Biochemist: The surface this nanobody covers is a patch of helices and loops that takes in the target's C-terminal tail. The target is a transmembrane protein, or possibly one domain of it.

Target: MPASASDVLDFWFAEAHAAHWFAASADFDGQIRAQFGGAVEDAANGRLDGWTATPSGWLALLILLDQFPRNLYRHDPRAWATDPAAQRVALSGLSRGDDRQLPAIRRVFAYLPLEHAENPALQRRSVELFEALRVEAPPGEVARFDNFLDYARGHRDVIERFGRFPHRNAVLGRASTADEMDYLARPGAGF

Starting nanobody: QVQLQESGGGLVQAGGSLRLSCAASGIIDNVLAMAWYRQTPGKQRERIAIIIGGGKTNYVDSVKGRFTISRDDAKNTMYLQMNSLIPEDTAVYYCNLNTFSRYFGKSFWGRGTQVTVSS

Predicted starting complex, target first:
Amino acid sequence: MPASASDVLDFWFAEAHAAHWFAASADFDGQIRAQFGGAVEDAANGRLDGWTATPSGWLALLILLDQFPRNLYRHDPRAWATDPAAQRVALSGLSRGDDRQLPAIRRVFAYLPLEHAENPALQRRSVELFEALRVEAPPGEVARFDNFLDYARGHRDVIERFGRFPHRNAVLGRASTADEMDYLARPGAGF
Amino acid sequence: QVQLQESGGGLVQAGGSLRLSCAASGIIDNVLAMAWYRQTPGKQRERIAIIIGGGKTNYVDSVKGRFTISRDDAKNTMYLQMNSLIPEDTAVYYCNLNTFSRYFGKSFWGRGTQVTVSS
């Protein structure tokens, strides 16, 4: 059965699932594959562009293009293959102000496609968006939104230094430079 | 939790060889780099050899040509072949594993194994 945009959002933003947004979980990945594997394929082939007619549909499409592939395709270039499409979809909705129609926590996932871009201009835009979002953070959530902004700045810094994300090199078959090797060997990550 | 266990250290005469092993257990995410470090008392750990996820290696000048880092994916084990040992190689040797799990880099360390090179 084809998943709807509301199915995607209800799943991703379910309170019990927030713990899995940024951590590996085989069970969570399995649920995504079972419920949304077909939708991820449809999004990748451009069949869900109609979802962008509403801000919620736009966000759901971004999750299918940017987030779910990272859950489904570990150690696989397909984790990032639809990032360019996610970036284009994100920029289009931002130009319409679609993010302004979403609660603050959901806006995070509208901006992440830019944070994931191997593109300095998109990285600068990502930081600007997370800075603005931090200003609007509810008082009880300031530390959480500080953390989101820290990650955006960390991603920008890596792209400013290398022009790309060295952690993707091995999976993408890209030869690492000596500077990137030193980065990859650093214990702990700025991310 | 990923756990690293070094073995293969010990006492060896100058000019001799040792092979250190670092066995990794647990669930290992995308490997960014594996490295060997060494430390003498009172000094900071020094990274001496590195192998990145694509297999490319690098070494500090003091060990280049004498030490070889490698890995055996079937055994989840990294090795350091140490040839032409000199007393200055005496140290505790540590293995290090850096991984990337979706959004986070993580770093794991072994407990170390003593290598002593007698003159």

Structural biologist: All structures and outcomes here are computed predictions, untested by experiment. Numbering is sequential along each chain, with no antibody scheme. Mutations are in the binder, and each candidate is built on and compared with the incumbent, the best design so far.

Biochemist: S107 in CDR3 rests against the target's P187. How does S107W look for binding?

Structural biologist: Poor; predicted binding deteriorates sharply. No reliable pose emerges, perhaps because tryptophan is too bulky beside that proline.

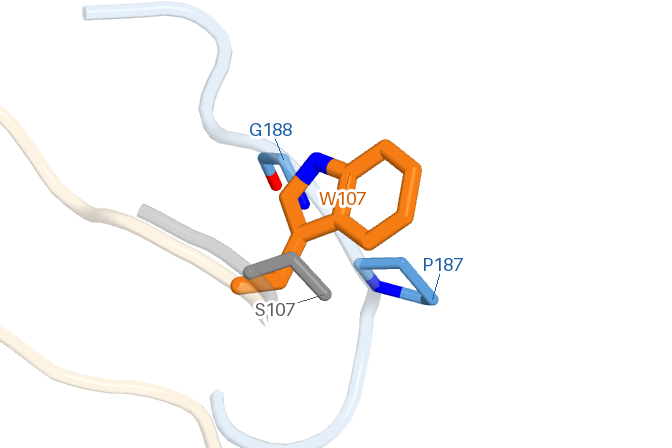
S107W overlaid on the earlier pose near target P187 and G188, with the old side chain gray, the new one orange and target residues blue. Only one of the repeated predictions is pictured each time, with dashes for its possible hydrogen bonds; the text counts only contacts that most of the models share.

Biochemist: S101 in CDR3 grazes the target's F22 and A24. Evaluate S101G: better binder, worse binder, or equivalent?

Structural biologist: A much worse binder, by prediction, with no dependable pose. So little contact hardly explains that; glycine may loosen the loop.

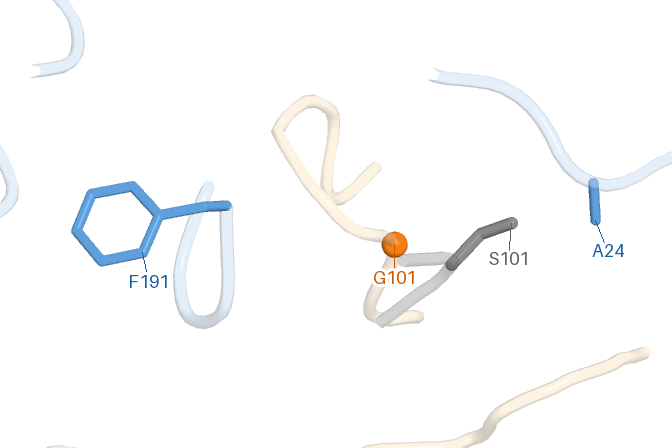
S101G with target A24 and F191.

Biochemist: F100 in CDR3 lies against the target's H167 and F191. Would F100D hurt how this binder sticks?

Structural biologist: No, likely no real effect in the prediction. Aspartate only brushes target H167 and G190, and binder A33 loses target A185. A new backbone hydrogen bond between binder F104 and target F191 may compensate. The incumbent stays.

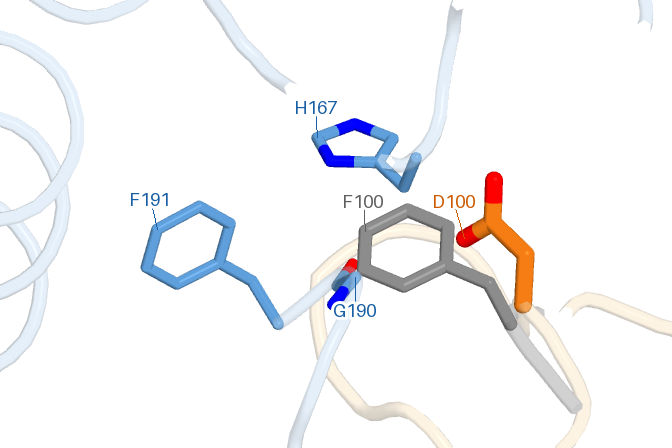
F100D with target H167, G190 and F191.

Biochemist: In CDR2, I52 contacts the target's M181 and G54 skims its A170. How does I52V with G54R look?

Structural biologist: Poor; modelled binding falls steeply and the pose is uncertain. Valine may cover less methionine, or arginine may fit badly; the pair can't be separated.

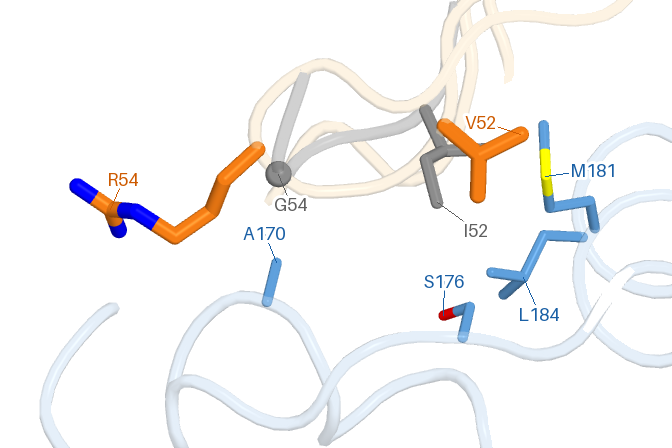
I52V and G54R overlaid on the earlier pose, with target A170, S176, M181 and L184.

Biochemist: I50 in CDR2 sits against the target's M181 and A185. Evaluate I50Y.

Structural biologist: A far better binder, as predicted, and the new incumbent. Tyrosine keeps both contacts and hydrogen-bonds to target D182. Binder R47 gains a bond to target A185's backbone, while binder A33 loses target L184. A ring with a polar tip probably suits this greasy helix face bordered by an acid.

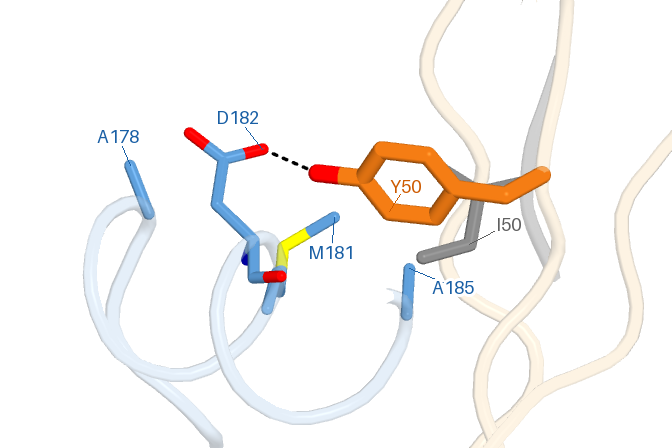
I50Y with target A178, M181, D182 and A185.

Biochemist: Y50 now holds that helix, and G105 in CDR3 lightly meets the target's A189, G190 and F191. Would Y50N with G105P hurt?

Structural biologist: Yes, it's predicted to hurt badly, leaving no trustworthy pose. Asparagine lacks tyrosine's reach, and proline constrains the backbone; either could be responsible.

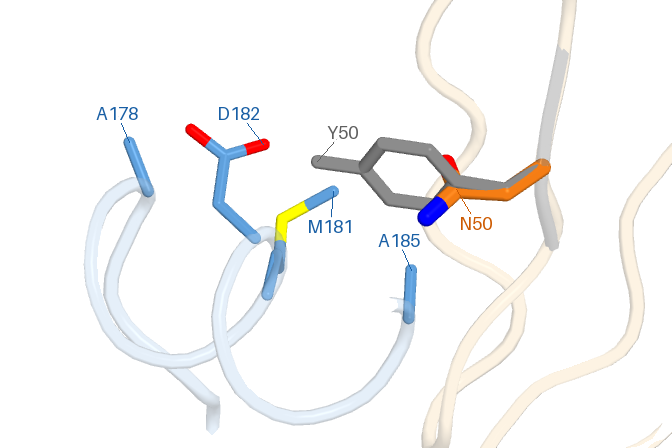
Y50N overlaid on the earlier pose, with target A178, M181, D182 and A185.

Biochemist: S101 grazes the target's A24, while Y103 in CDR3 contacts its F22, R70 and H116 and hydrogen-bonds to Q67. How does S101G with Y103N look?

Structural biologist: Promising: predicted binding improves, and both mutations join the incumbent. G101 has no lasting contact and N103 keeps only target F22, so contacts don't explain the gain. Since S101G alone fares badly in the starting design, its effect seems to depend on context.

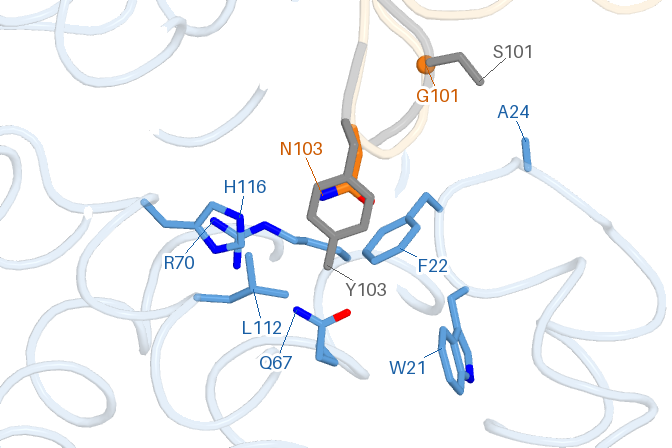
Y103N and S101G with target W21, F22, A24, Q67, R70, L112 and H116.

Biochemist: N98 in CDR3 hydrogen-bonds to the target's backbone at L184, A185 and R186, and S107 touches its P187. Evaluate N98G with S107T.

Structural biologist: A much worse binder in the model, without a credible pose. Glycine removes the amide that grips the helix end, a plausible cause, though threonine's branching may contribute.

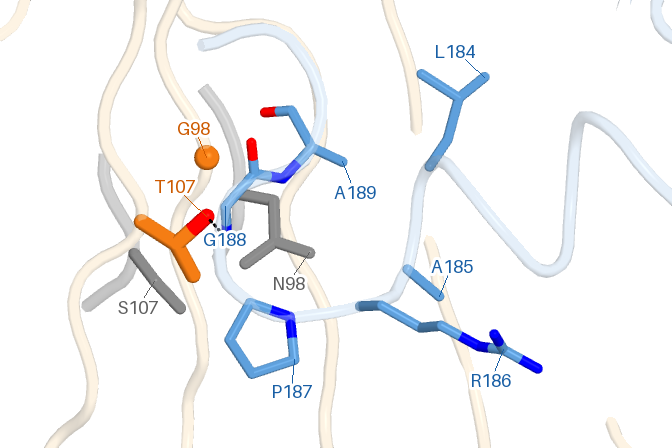
N98G and S107T with target L184 through A189.

Biochemist: N98 still makes those backbone bonds in the incumbent. Would N98Y alone hurt?

Structural biologist: Yes, it's predicted to hurt severely, and the pose is unresolved. A large ring probably cannot reproduce the compact amide's bonding geometry.

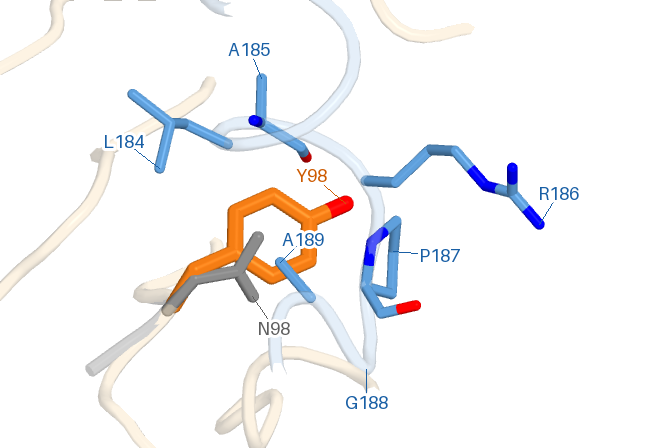
N98Y overlaid on the earlier pose, with target L184 through A189.

Biochemist: R102 in CDR3 hydrogen-bonds to the target's W21, Q67 and N71 and contacts its F22, A23 and R70. S107 meets target P187. How does R102L with S107L look?

Structural biologist: Poor; computed binding deteriorates greatly, with no settled pose. Leucine cannot supply arginine's hydrogen bonds, and it may also crowd position 107.

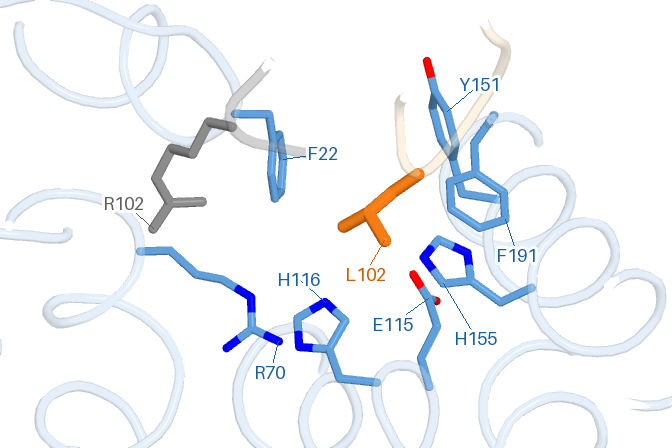
R102L overlaid on the earlier pose, with target F22, R70, E115, H116, Y151, H155 and F191.

Biochemist: Y50 bonds to the target's D182, and N98 to the backbone just beyond. Evaluate Y50I with N98Q.

Structural biologist: Predicted to be a far worse binder, with no reliable placement. Reverting to isoleucine gives up an earlier gain, and glutamine may hold its amide too far out, but their shares are unknown.

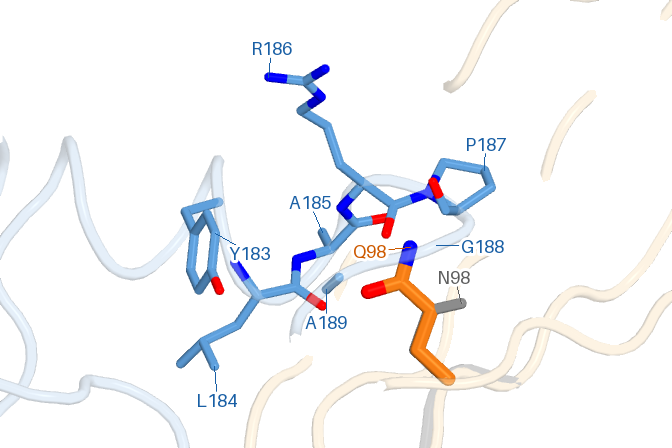
N98Q overlaid on the earlier pose, with target Y183 through A189.

Biochemist: The binder's D29 in CDR1 forms a salt bridge with the target's R74. Would D29W hurt?

Structural biologist: Yes, it's predicted to hurt a great deal. Tryptophan lies against target A24 and R74, but that apparently cannot replace the charge pairing.

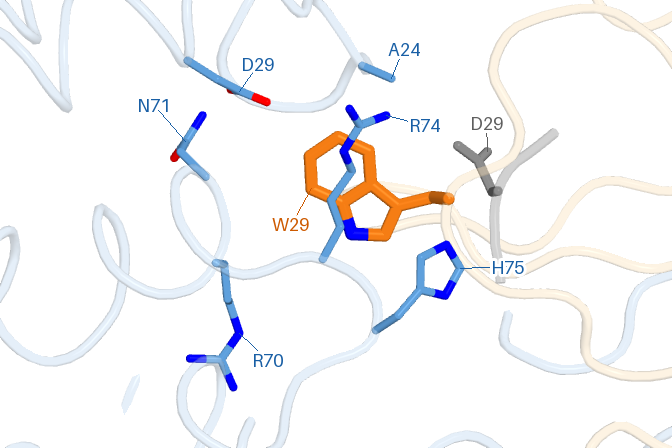
Binder D29W with the target's A24, D29, R70, N71, R74 and H75.

Biochemist: G54 in CDR2 just reaches the target's A170. How does G54D look?

Structural biologist: Promising: predicted binding improves, making this the incumbent. Aspartate only brushes target A170 and S176, which explains little. It might steady the CDR2 turn.

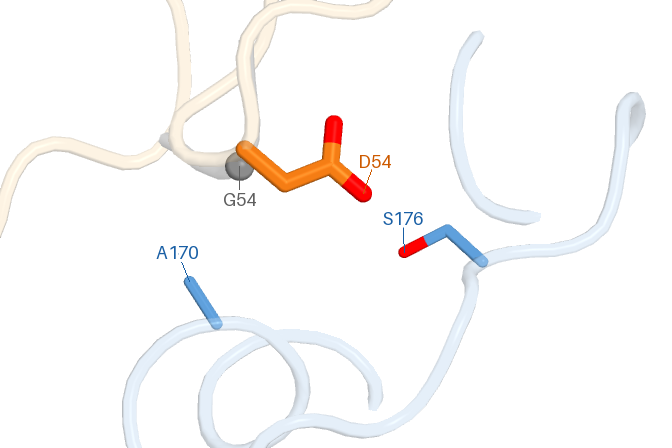
G54D with target A170 and S176.

Biochemist: N103 leans on the target's F22. Evaluate N103F.

Structural biologist: A much worse binder by prediction, lacking a convincing pose. Size alone seems an unlikely cause, since tyrosine fits here in earlier designs. The position may need a polar group, which tyrosine and asparagine share.

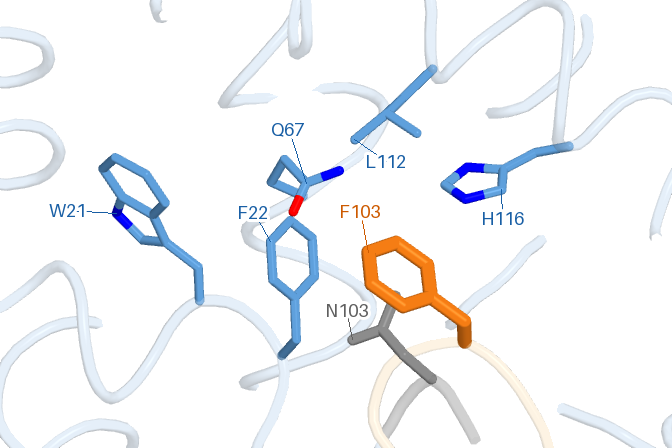
N103F with target W21, F22, Q67, L112 and H116.

Biochemist: Y50 contacts the target's M181, D182 and A185, and F104 in CDR3 nestles against its F22 and Y151. Would Y50L with F104I hurt?

Structural biologist: Yes, it's predicted to hurt heavily. I104 keeps both partners, but L50 keeps only target A185. Binder A33 shifts from target A185 to L184, and binder R47 and R102 lose bonds to the backbone of target A185 and Q67, respectively. Losing tyrosine is the likelier cause, though it isn't isolated.

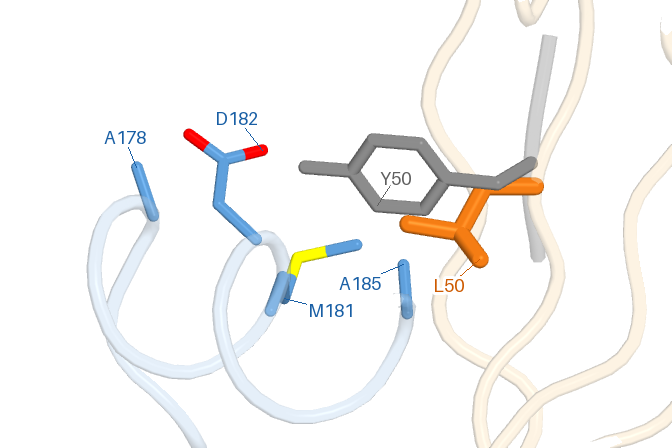
Y50L with target A178, M181, D182 and A185.

Biochemist: N30 in CDR1 hydrogen-bonds to the target's H75. R102 bonds to its W21, Q67 and N71, but sits near the like-charged R74. How does N30L with R102D look?

Structural biologist: Poor; modelled binding deteriorates. L30 retains a backbone bond to target H75 and adds contact with V171, while D102 forms a salt bridge with R74. Binder Y37 gains target P187 and binder N103 bonds to target H116, but binder K56 loses target S176. The gains probably don't repay arginine's lost network, though N30L may share the cost.

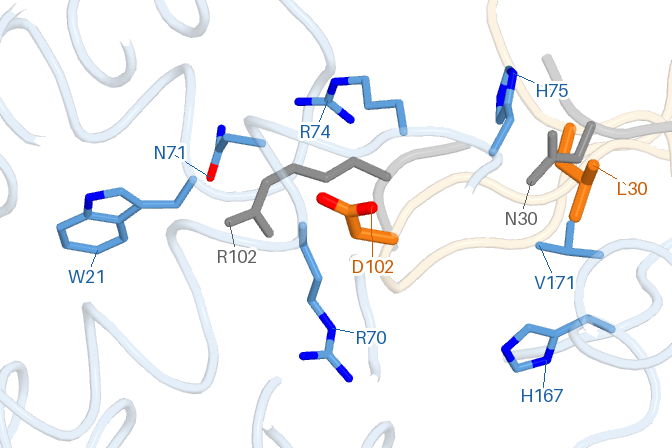
R102D and N30L with target W21, R70, N71, R74, H75, H167 and V171.

Biochemist: I28 in CDR1 and T57 in CDR2 only graze the target's H75 and M181, respectively. Evaluate I28L with T57M.

Structural biologist: Equivalent, as predicted. Both new side chains remain just as peripheral, which likely explains it. The incumbent stays.

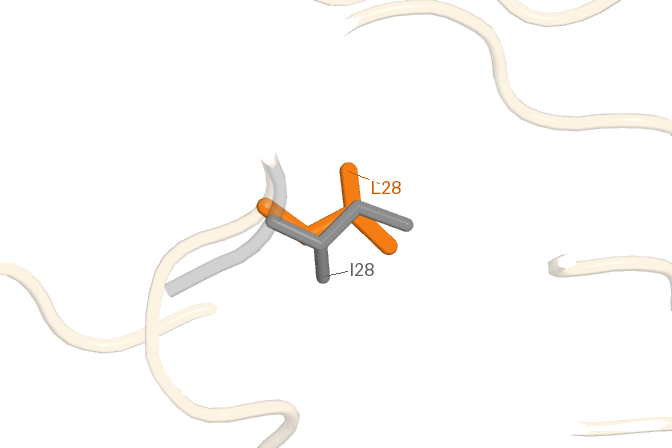
I28L, with no target residue close enough to be drawn.

Biochemist: Which design comes out best overall?

Structural biologist: The one carrying I50Y, G54D, S101G and Y103N. It is predicted to bind far better than the start, with a confidently modelled interface.

Final nanobody: QVQLQESGGGLVQAGGSLRLSCAASGIIDNVLAMAWYRQTPGKQRERIAYIIGDGKTNYVDSVKGRFTISRDDAKNTMYLQMNSLIPEDTAVYYCNLNTFGRNFGKSFWGRGTQVTVSS

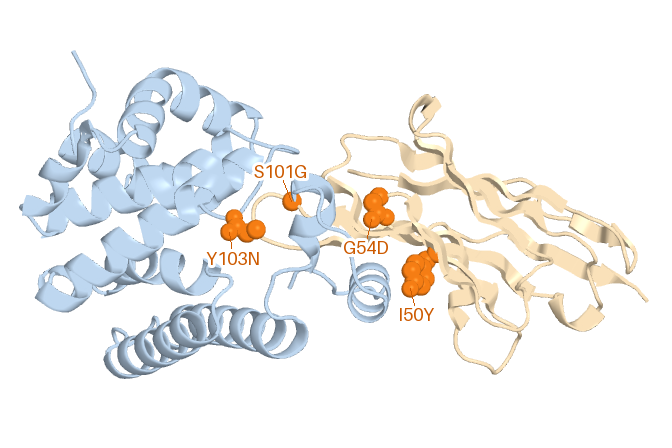
The final complex, with the target pale blue, the binder pale orange and side chains that differ from the start as orange spheres.

Biochemist: What does this target want from a binder?

Structural biologist: Along the target's M181 to A185, the predictions favor tyrosine at binder position 50, covering the helix and bonding to D182. Binder R47 pairs with the same acid, I52 adds hydrophobic contact, and N98's short amide holds the backbone at the helix end.

Across the patch, they favor binder R102 reaching the target's W21, Q67 and N71, and an acid at binder 29 facing target R74. Near target F22, the best design has a small polar residue at 103, paired with glycine at 101, and a hydrophobic ring at 104. Aspartate is favored at 54, while positions 28, 57 and 100 tolerate the changes tried.

They disfavor bulk at 98 or 107, phenylalanine at 103, and trading the charged or hydrogen-bonding side chains at 29, 50 and 102 for hydrophobic ones, though some of that evidence comes from paired mutations.